# Designing an antibody Fv against a GYD domain-containing protein

The target is a GYD domain-containing protein from unclassified Tardiphaga, possibly a single domain of it.

Target sequence: MLPAFNEQLAIQAKLNMLLGAEAYDALFLGFECGVIFEDVVHVYVPSADAAIAISIAYPKQVAQAVAGVMKLPISDVHVLPRNYSDV

Starting Fv: VH: QVQLQESGPGLVKPSETLSLTCTVSGYTIGSADVWGWIRQPPGKGLEWIGSIISKVVKEYNPSLKTRVTISVDTSKNQFSLKLSSVTAADTAVYYCARIAYVAIDGYSYKIAGIDIWGQGTMVTVSS VL: QSALTQPPSASGSPGQSVTISCTGTSSNIGGYDSVSWYQQHPGKAPKLMIYEVSKRPSGVPDRFSGSKSGNTASLTVSGLQAEDEADYYCSSTAGGLKIVFGGGTKLTVL

A model of the two together, with the target as the first chain:
């Protein structure tokens, strides 16, 4: 399952609401929800350091935002840096 | 060797702000490092005050939350604690700390414990 | 009140084993494998002895061991030596950046 564009925007808005603008702007600019498979969601964030910080501090909030918008159970969140790797 | 050293006034008057700095040596503070403050009143146990990662992501002990600010100054390689409106109950040894984390898999991290402690600094709140 | 419950004291004779318990809830010990144990001698900073329930940092003797079952963690000190006399604190994450401590156990070597 891959979220549609409208679902991406809804997830981002829900995260901004749950976390507040300061934390969202520091960690989640460029956030994209990836595939959902067997109740696990992959999400992409601007950097490796942001991925570490989010997976320590906000795994439940990411799960809540994705589950609420997608109407799917989310039992685990994988946070990955948005790296270009088409080299 | 990474070392942490607390500095600041050892005596603070009631109602004033307790202000401490932790100087990190042997290591440059990065945006994925987790730093914290712990205190211990004389003859009593350890109490977590708060933790910070990425300069903006902070969590504080609920019992202290309204009075605590933790911040990082990367230009000085330091992090700091401010505790406002102090009373005698805030008399304690204050420790700065590095908080370790581990990868659960390639995608998730969790706190693993406090791997580096400062030596501690006694702060007395007295009229 | 400490979020985690430890006995206030424990004791054993040299060469014996002592186990110190640490009881929390499903919101900390029961929900995470992030239990750590700290040894503190008088006038000194705490020292990490066990992390992630059962792992030892480099330089910590293997006579210190940790485990957990449900909401209760345990530190076992085998082959007790005089220098093991200290205060021992358990700790756990409570999710995110949150850390909780036990009230501490004074270990006496008889």

All structures and outcomes here come from computational prediction, not from an assay.

## Round 1

Methionine goes in place of both H:Val34 and H:Val57 (H: and L: mark the antibody's heavy and light chains, target residues have no prefix, and each chain is numbered sequentially). The predicted outcome is a greatly destabilized complex. H:Val34 only grazes Ile56, while H:Val57, in CDR-H2, rests against Leu27 and Tyr58. The variant cannot be placed reliably, so its contacts offer no explanation.

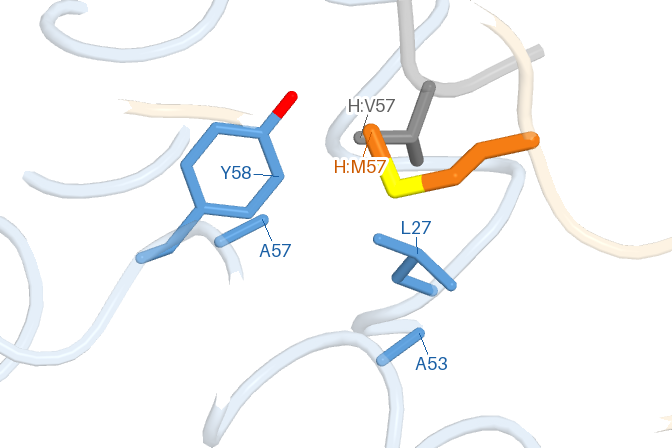
Methionine in place of H:Val57 near Leu27 and Tyr58, with the old side chain gray, the new one orange and target residues blue. Here and below, any dashes link polar atoms that lie close in one sampled model; the text counts only contacts that most of the models share.

## Round 2

The variant with glycine in place of H:Ser31 and asparagine in place of H:Ser108 is predicted to bind better. Position 31 gives up a hydrogen bond to Asp49. In CDR-H3, however, asparagine reaches further than the loosely engaged serine, meeting Ser55 and hydrogen-bonding to the Val77 backbone, which may outweigh that loss. Both mutations enter the parent sequence, the best design so far.

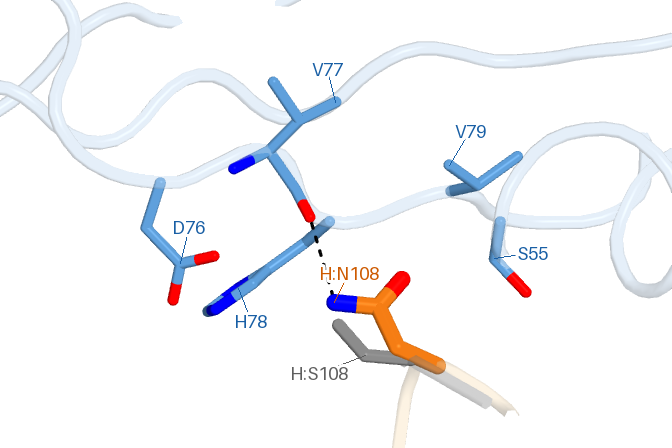
Asparagine in place of H:Ser108, with Ser55, Asp76 and Val77.

## Round 3

Against the parent sequence, threonine in place of H:Glu59 and aspartate in place of H:Asn108 are predicted to make a far poorer binder. Position 59 loses only a glancing contact with Ala57, but position 108 loses both Ser55 and its bond to Val77. Repulsion from nearby Asp76 is a plausible cause. The parent sequence stands.

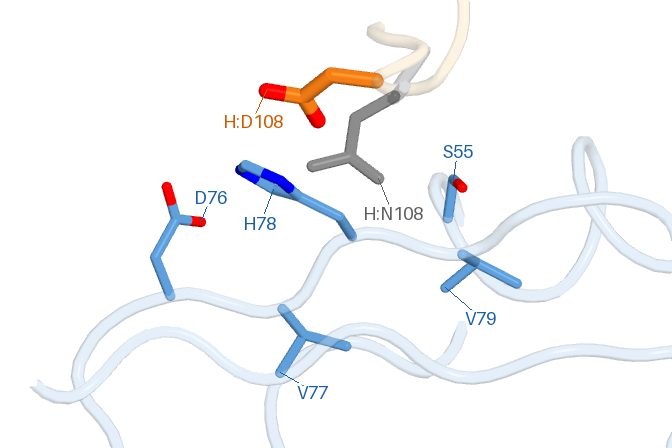
Aspartate in place of H:Asn108, with Ser55, Asp76 and Val77.

## Round 4

Alanine in place of H:Ser54, with leucine in place of H:Tyr109, is expected to destabilize the complex severely. Position 54 stays marginal. Leucine still covers Ile52 and Ile56, but the backbone hydrogen bond between position 109 and Ser55 disappears, and H:Asn108 trades its Val77 bond for one to Asp76. The loop may sit less well, and neither mutation is kept.

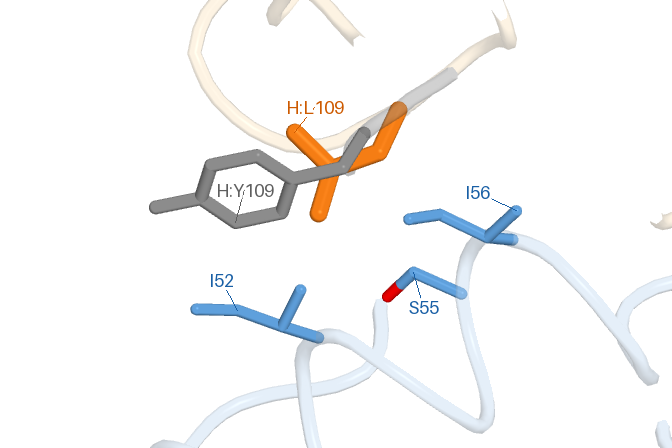
Leucine in place of H:Tyr109, with Ile52, Ser55 and Ile56.

## Round 5

The variant with proline in place of H:Tyr101 and phenylalanine in place of H:Tyr107 is predicted to bind worse. H:Tyr101 covers Ile52 and Ile56, whereas proline merely brushes Ile56. Phenylalanine retains His78 and Leu80 but loses His42. Either loss could matter, and both mutations are dropped.

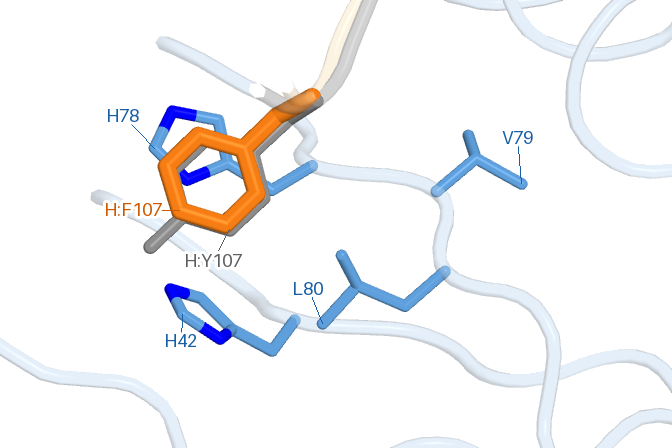
Phenylalanine in place of H:Tyr107, with His42, His78 and Leu80.

## Round 6

Lysine in place of H:Ala32 and tryptophan in place of H:Lys110 are predicted to leave a poorer binder than the parent sequence. Alanine fits against Asp49 and Ile52, while lysine hardly engages either, despite a charge complementary to Asp49. Tryptophan loses a faint Ile56 contact, and H:Asn108 lets go of Ser55 and Val77, suggesting a disturbed loop. Neither mutation is retained.

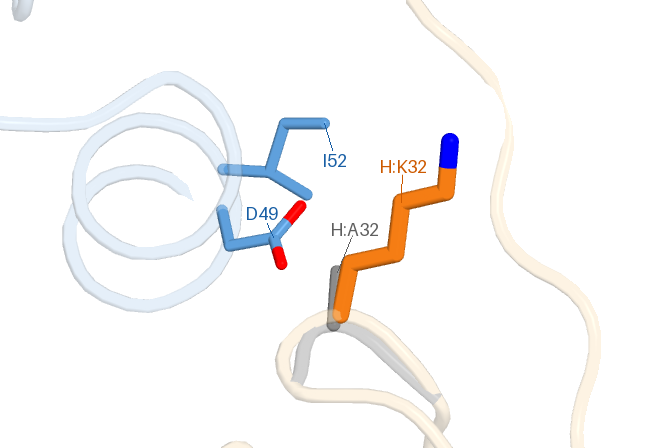
Lysine in place of H:Ala32, with Asp49 and Ile52.

## Round 7

With glycine in place of H:Tyr107 and arginine in place of H:Asn108, the computed outcome is a more stable complex. Tyrosine's contacts with His42, His78 and Leu80 give way to a backbone-to-backbone hydrogen bond with Val79, and the H:Gly106 backbone now bonds to His78. Arginine exchanges asparagine's contacts for a salt bridge with Asp76 and a seat against His78. Glycine's flexibility probably lets the loop follow this target strand while arginine complements its charge. The pair joins the parent sequence.

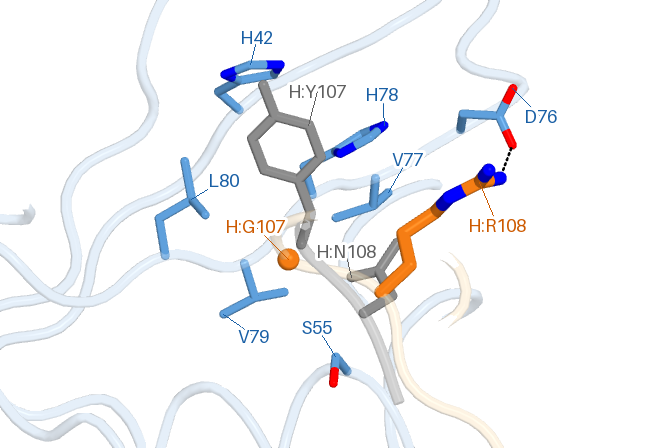
Glycine in place of H:Tyr107 and arginine in place of H:Asn108, with Asp76, His78, Val79 and Leu80.

## Round 8

The variant with leucine in place of H:Val57 and isoleucine in place of H:Gly106 is predicted to bind about as well. Leucine adds Ala53 and Ala57 to valine's contacts, and isoleucine reaches Tyr84 while keeping the backbone bond to His78. The extra contacts bring no clear benefit, so the parent sequence is unchanged.

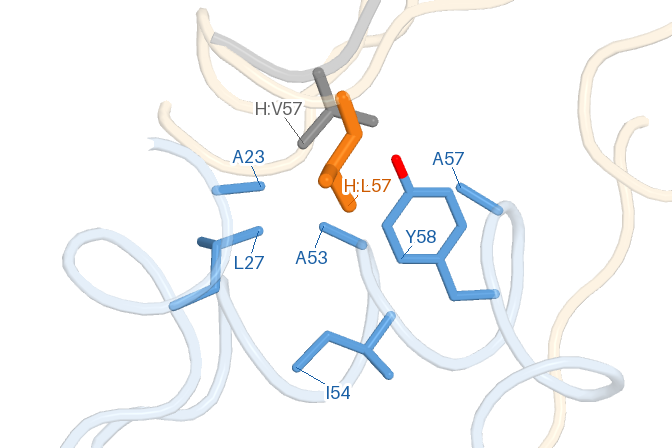
Leucine in place of H:Val57, with Leu27, Ala53, Ala57 and Tyr58.

## Round 9

Against the parent sequence, tyrosine in place of H:Ser54 and glutamine in place of H:Gly106 are predicted to make a better binder. Where serine only skims the surface, tyrosine lies across Leu27, Asp49, Ala50 and Ala53 and hydrogen-bonds to Ser47. Glutamine preserves the backbone bond to His78 and adds contact with Leu80. Both plausibly fill unused space, and both are carried forward.

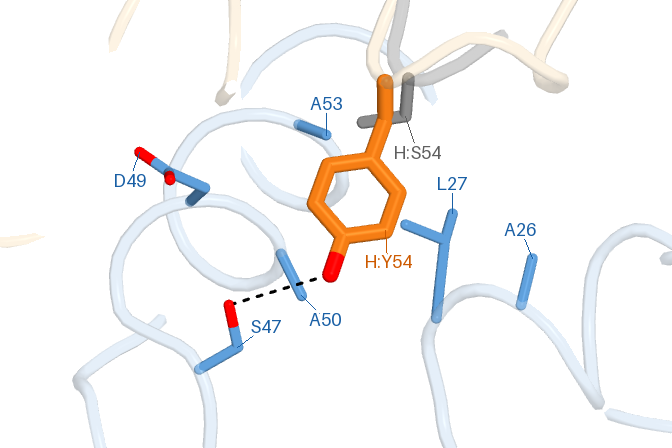
Tyrosine in place of H:Ser54, with Leu27, Ser47, Asp49, Ala50 and Ala53.

## Round 10

Tryptophan in place of H:Gly107, with glutamate in place of H:Tyr109, is predicted to destabilize the complex greatly. No dependable structure emerges. Bulk may disrupt the backbone pairing with Val79, and a carboxylate seems ill suited to tyrosine's site on Ile52 and Ile56. The parent sequence stays.

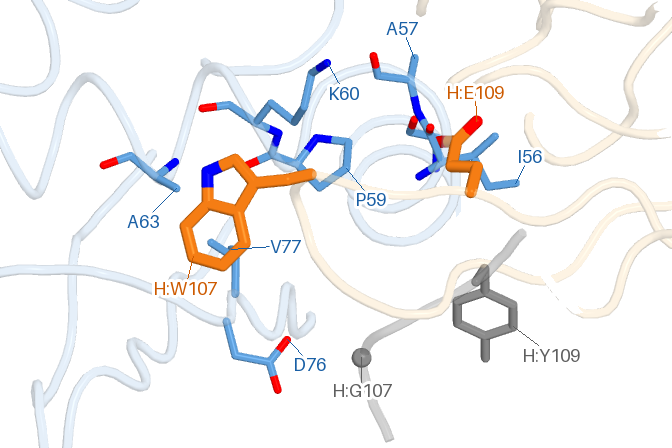
Tryptophan in place of H:Gly107 and glutamate in place of H:Tyr109, laid onto the earlier design's pose, with Ile56, Asp76 and Val77.

## Round 11

The variant with phenylalanine in place of H:Tyr54 and aspartate in place of H:Lys110 is expected to bind worse. Phenylalanine keeps the ring's contacts and adds Ala26, but cannot hydrogen-bond to Ser47. Aspartate makes no lasting contact, and neighboring H:Tyr109 loses its backbone bond to Ser55. The charge reversal may matter as much as the missing hydroxyl. Both are discarded.

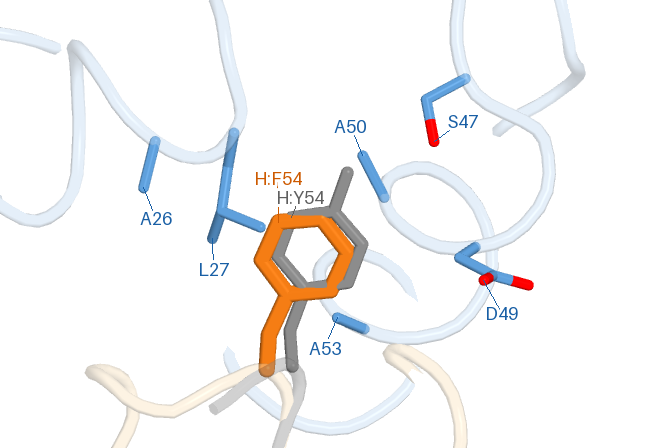
Phenylalanine in place of H:Tyr54, with Ala26, Leu27, Ser47 and Asp49.

## Round 12

Methionine in place of H:Ala32 and leucine in place of H:Tyr54 are predicted to leave binding about level with the parent sequence. Methionine adds Ala53 to the contacts with Asp49 and Ile52, while leucine retains only Asp49 and Ala53. Gain and loss may cancel, and the Ser47 bond seems dispensable in this combination. Neither is adopted.

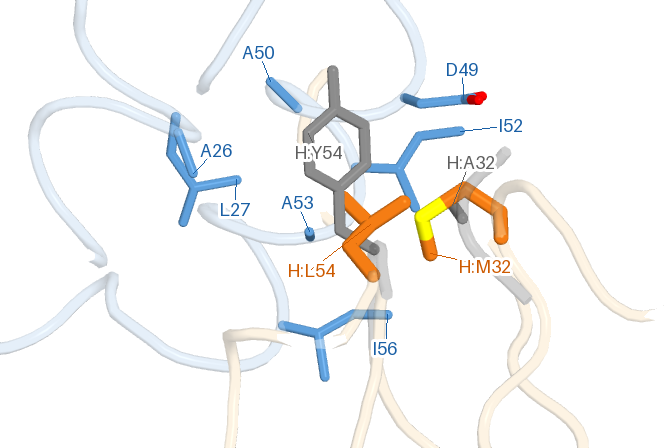
Leucine in place of H:Tyr54 and methionine in place of H:Ala32, with Asp49, Ile52 and Ala53.

## Round 13

With leucine in place of H:Gly107 and proline in place of L:Gly96, the predicted outcome is a much less stable complex. Leucine meets His78, Leu80 and Tyr84, but the backbone bonds to Val79 and His78 vanish, as does the H:Tyr54 bond to Ser47. Proline, in CDR-L3, swaps a faint Ile56 contact for Ala57. Side-chain contact seems a poor substitute for backbone pairing, though proline may share the blame. The parent sequence remains.

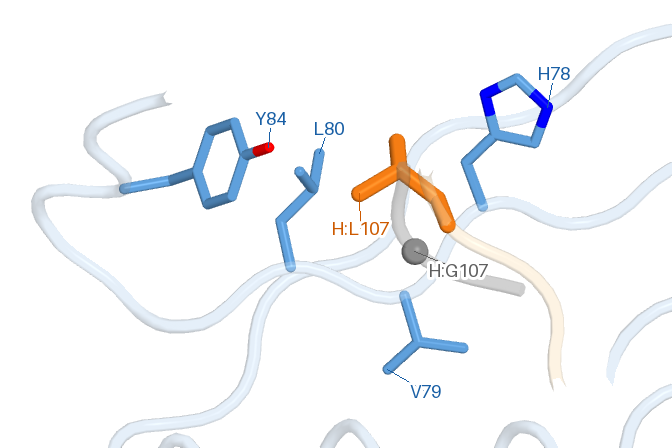
Leucine in place of H:Gly107, with His78, Val79, Leu80 and Tyr84.

## Round 14

The variant with isoleucine in place of H:Val57 and asparagine in place of L:Gly96 is predicted to bind far worse. Isoleucine reaches the same residues as leucine in round 8, asparagine only grazes Ile56 and Ala57, and H:Tyr54 loses its Ser47 bond. These changes hardly explain so large a drop, but L:Gly96 may allow a backbone shape that other residues resist. Neither mutation is kept.

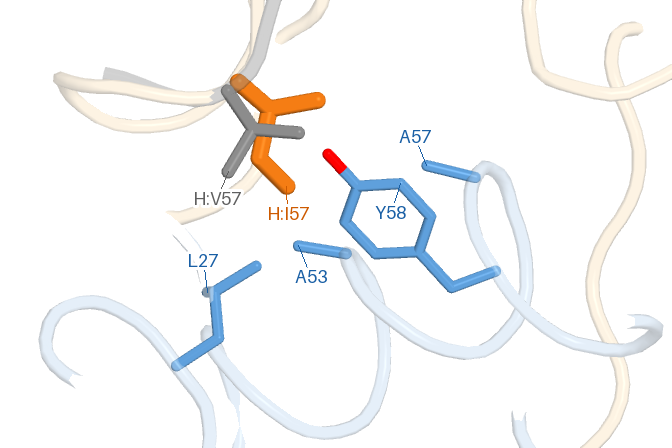
Isoleucine in place of H:Val57, with Leu27, Ala53, Ala57 and Tyr58.

## Round 15

Against the parent sequence, phenylalanine in place of H:Tyr109 and serine in place of L:Gly96 are predicted to make a far poorer binder. Phenylalanine still covers Ile52 and Ile56 but lacks the backbone bond to Ser55. Serine has no lasting contact, the antibody shifts, and H:Ile53 leaves Ile56. Either mutation could drive the shift, and both are dropped.

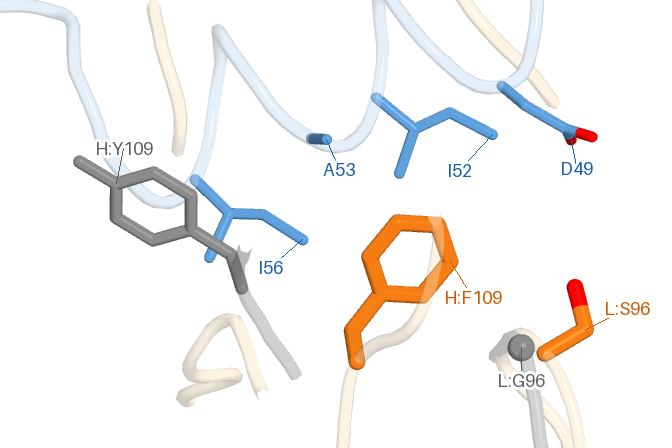
Phenylalanine in place of H:Tyr109 and serine in place of L:Gly96, with the old binder laid onto the new pose near Ile52 and Ile56.

## The final design

The best design is the one from round 9, carrying H:Gly31, H:Tyr54, H:Gln106, H:Gly107 and H:Arg108. It is predicted to bind far better than the starting Fv, with a confidently modelled interface.

Final Fv: VH: QVQLQESGPGLVKPSETLSLTCTVSGYTIGGADVWGWIRQPPGKGLEWIGSIIYKVVKEYNPSLKTRVTISVDTSKNQFSLKLSSVTAADTAVYYCARIAYVAIDQGRYKIAGIDIWGQGTMVTVSS VL: QSALTQPPSASGSPGQSVTISCTGTSSNIGGYDSVSWYQQHPGKAPKLMIYEVSKRPSGVPDRFSGSKSGNTASLTVSGLQAEDEADYYCSSTAGGLKIVFGGGTKLTVL

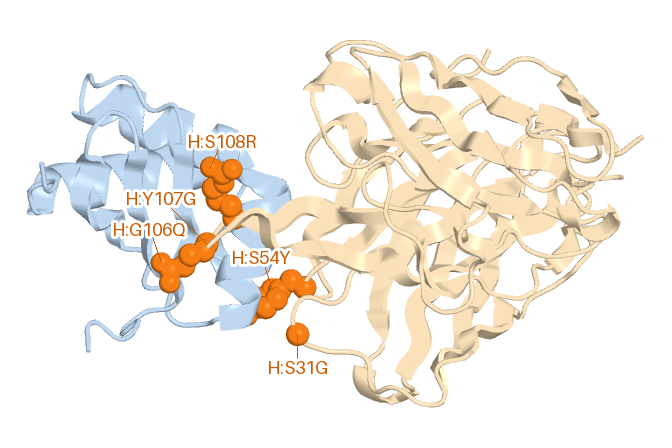
The whole final complex, with the target pale blue, the binder pale orange and side chains that differ from the start as orange spheres.

## What this target wants from a binder

On the target's helical face, the predictions favor aromatic and nonpolar cover: H:Tyr101 and H:Tyr109 over Ile52 and Ile56, H:Ile53 against Ala53 and Ile56, and H:Val57 against Leu27 and Tyr58. They also favor a large side chain such as tyrosine at H:54 and an uncharged one at H:32.

Along the strand from Asp76 to Leu80, they favor backbone hydrogen bonds from H:Gln106 and H:Gly107, with a positive side chain at H:108 to meet Asp76.

They disfavor acidic residues at H:108 through H:110, bulk at H:107 once its backbone pairs with Val79, and replacement of H:Tyr101, H:Tyr109, H:Lys110 or L:Gly96. Because every mutation comes paired with another, these preferences for individual positions remain inferences.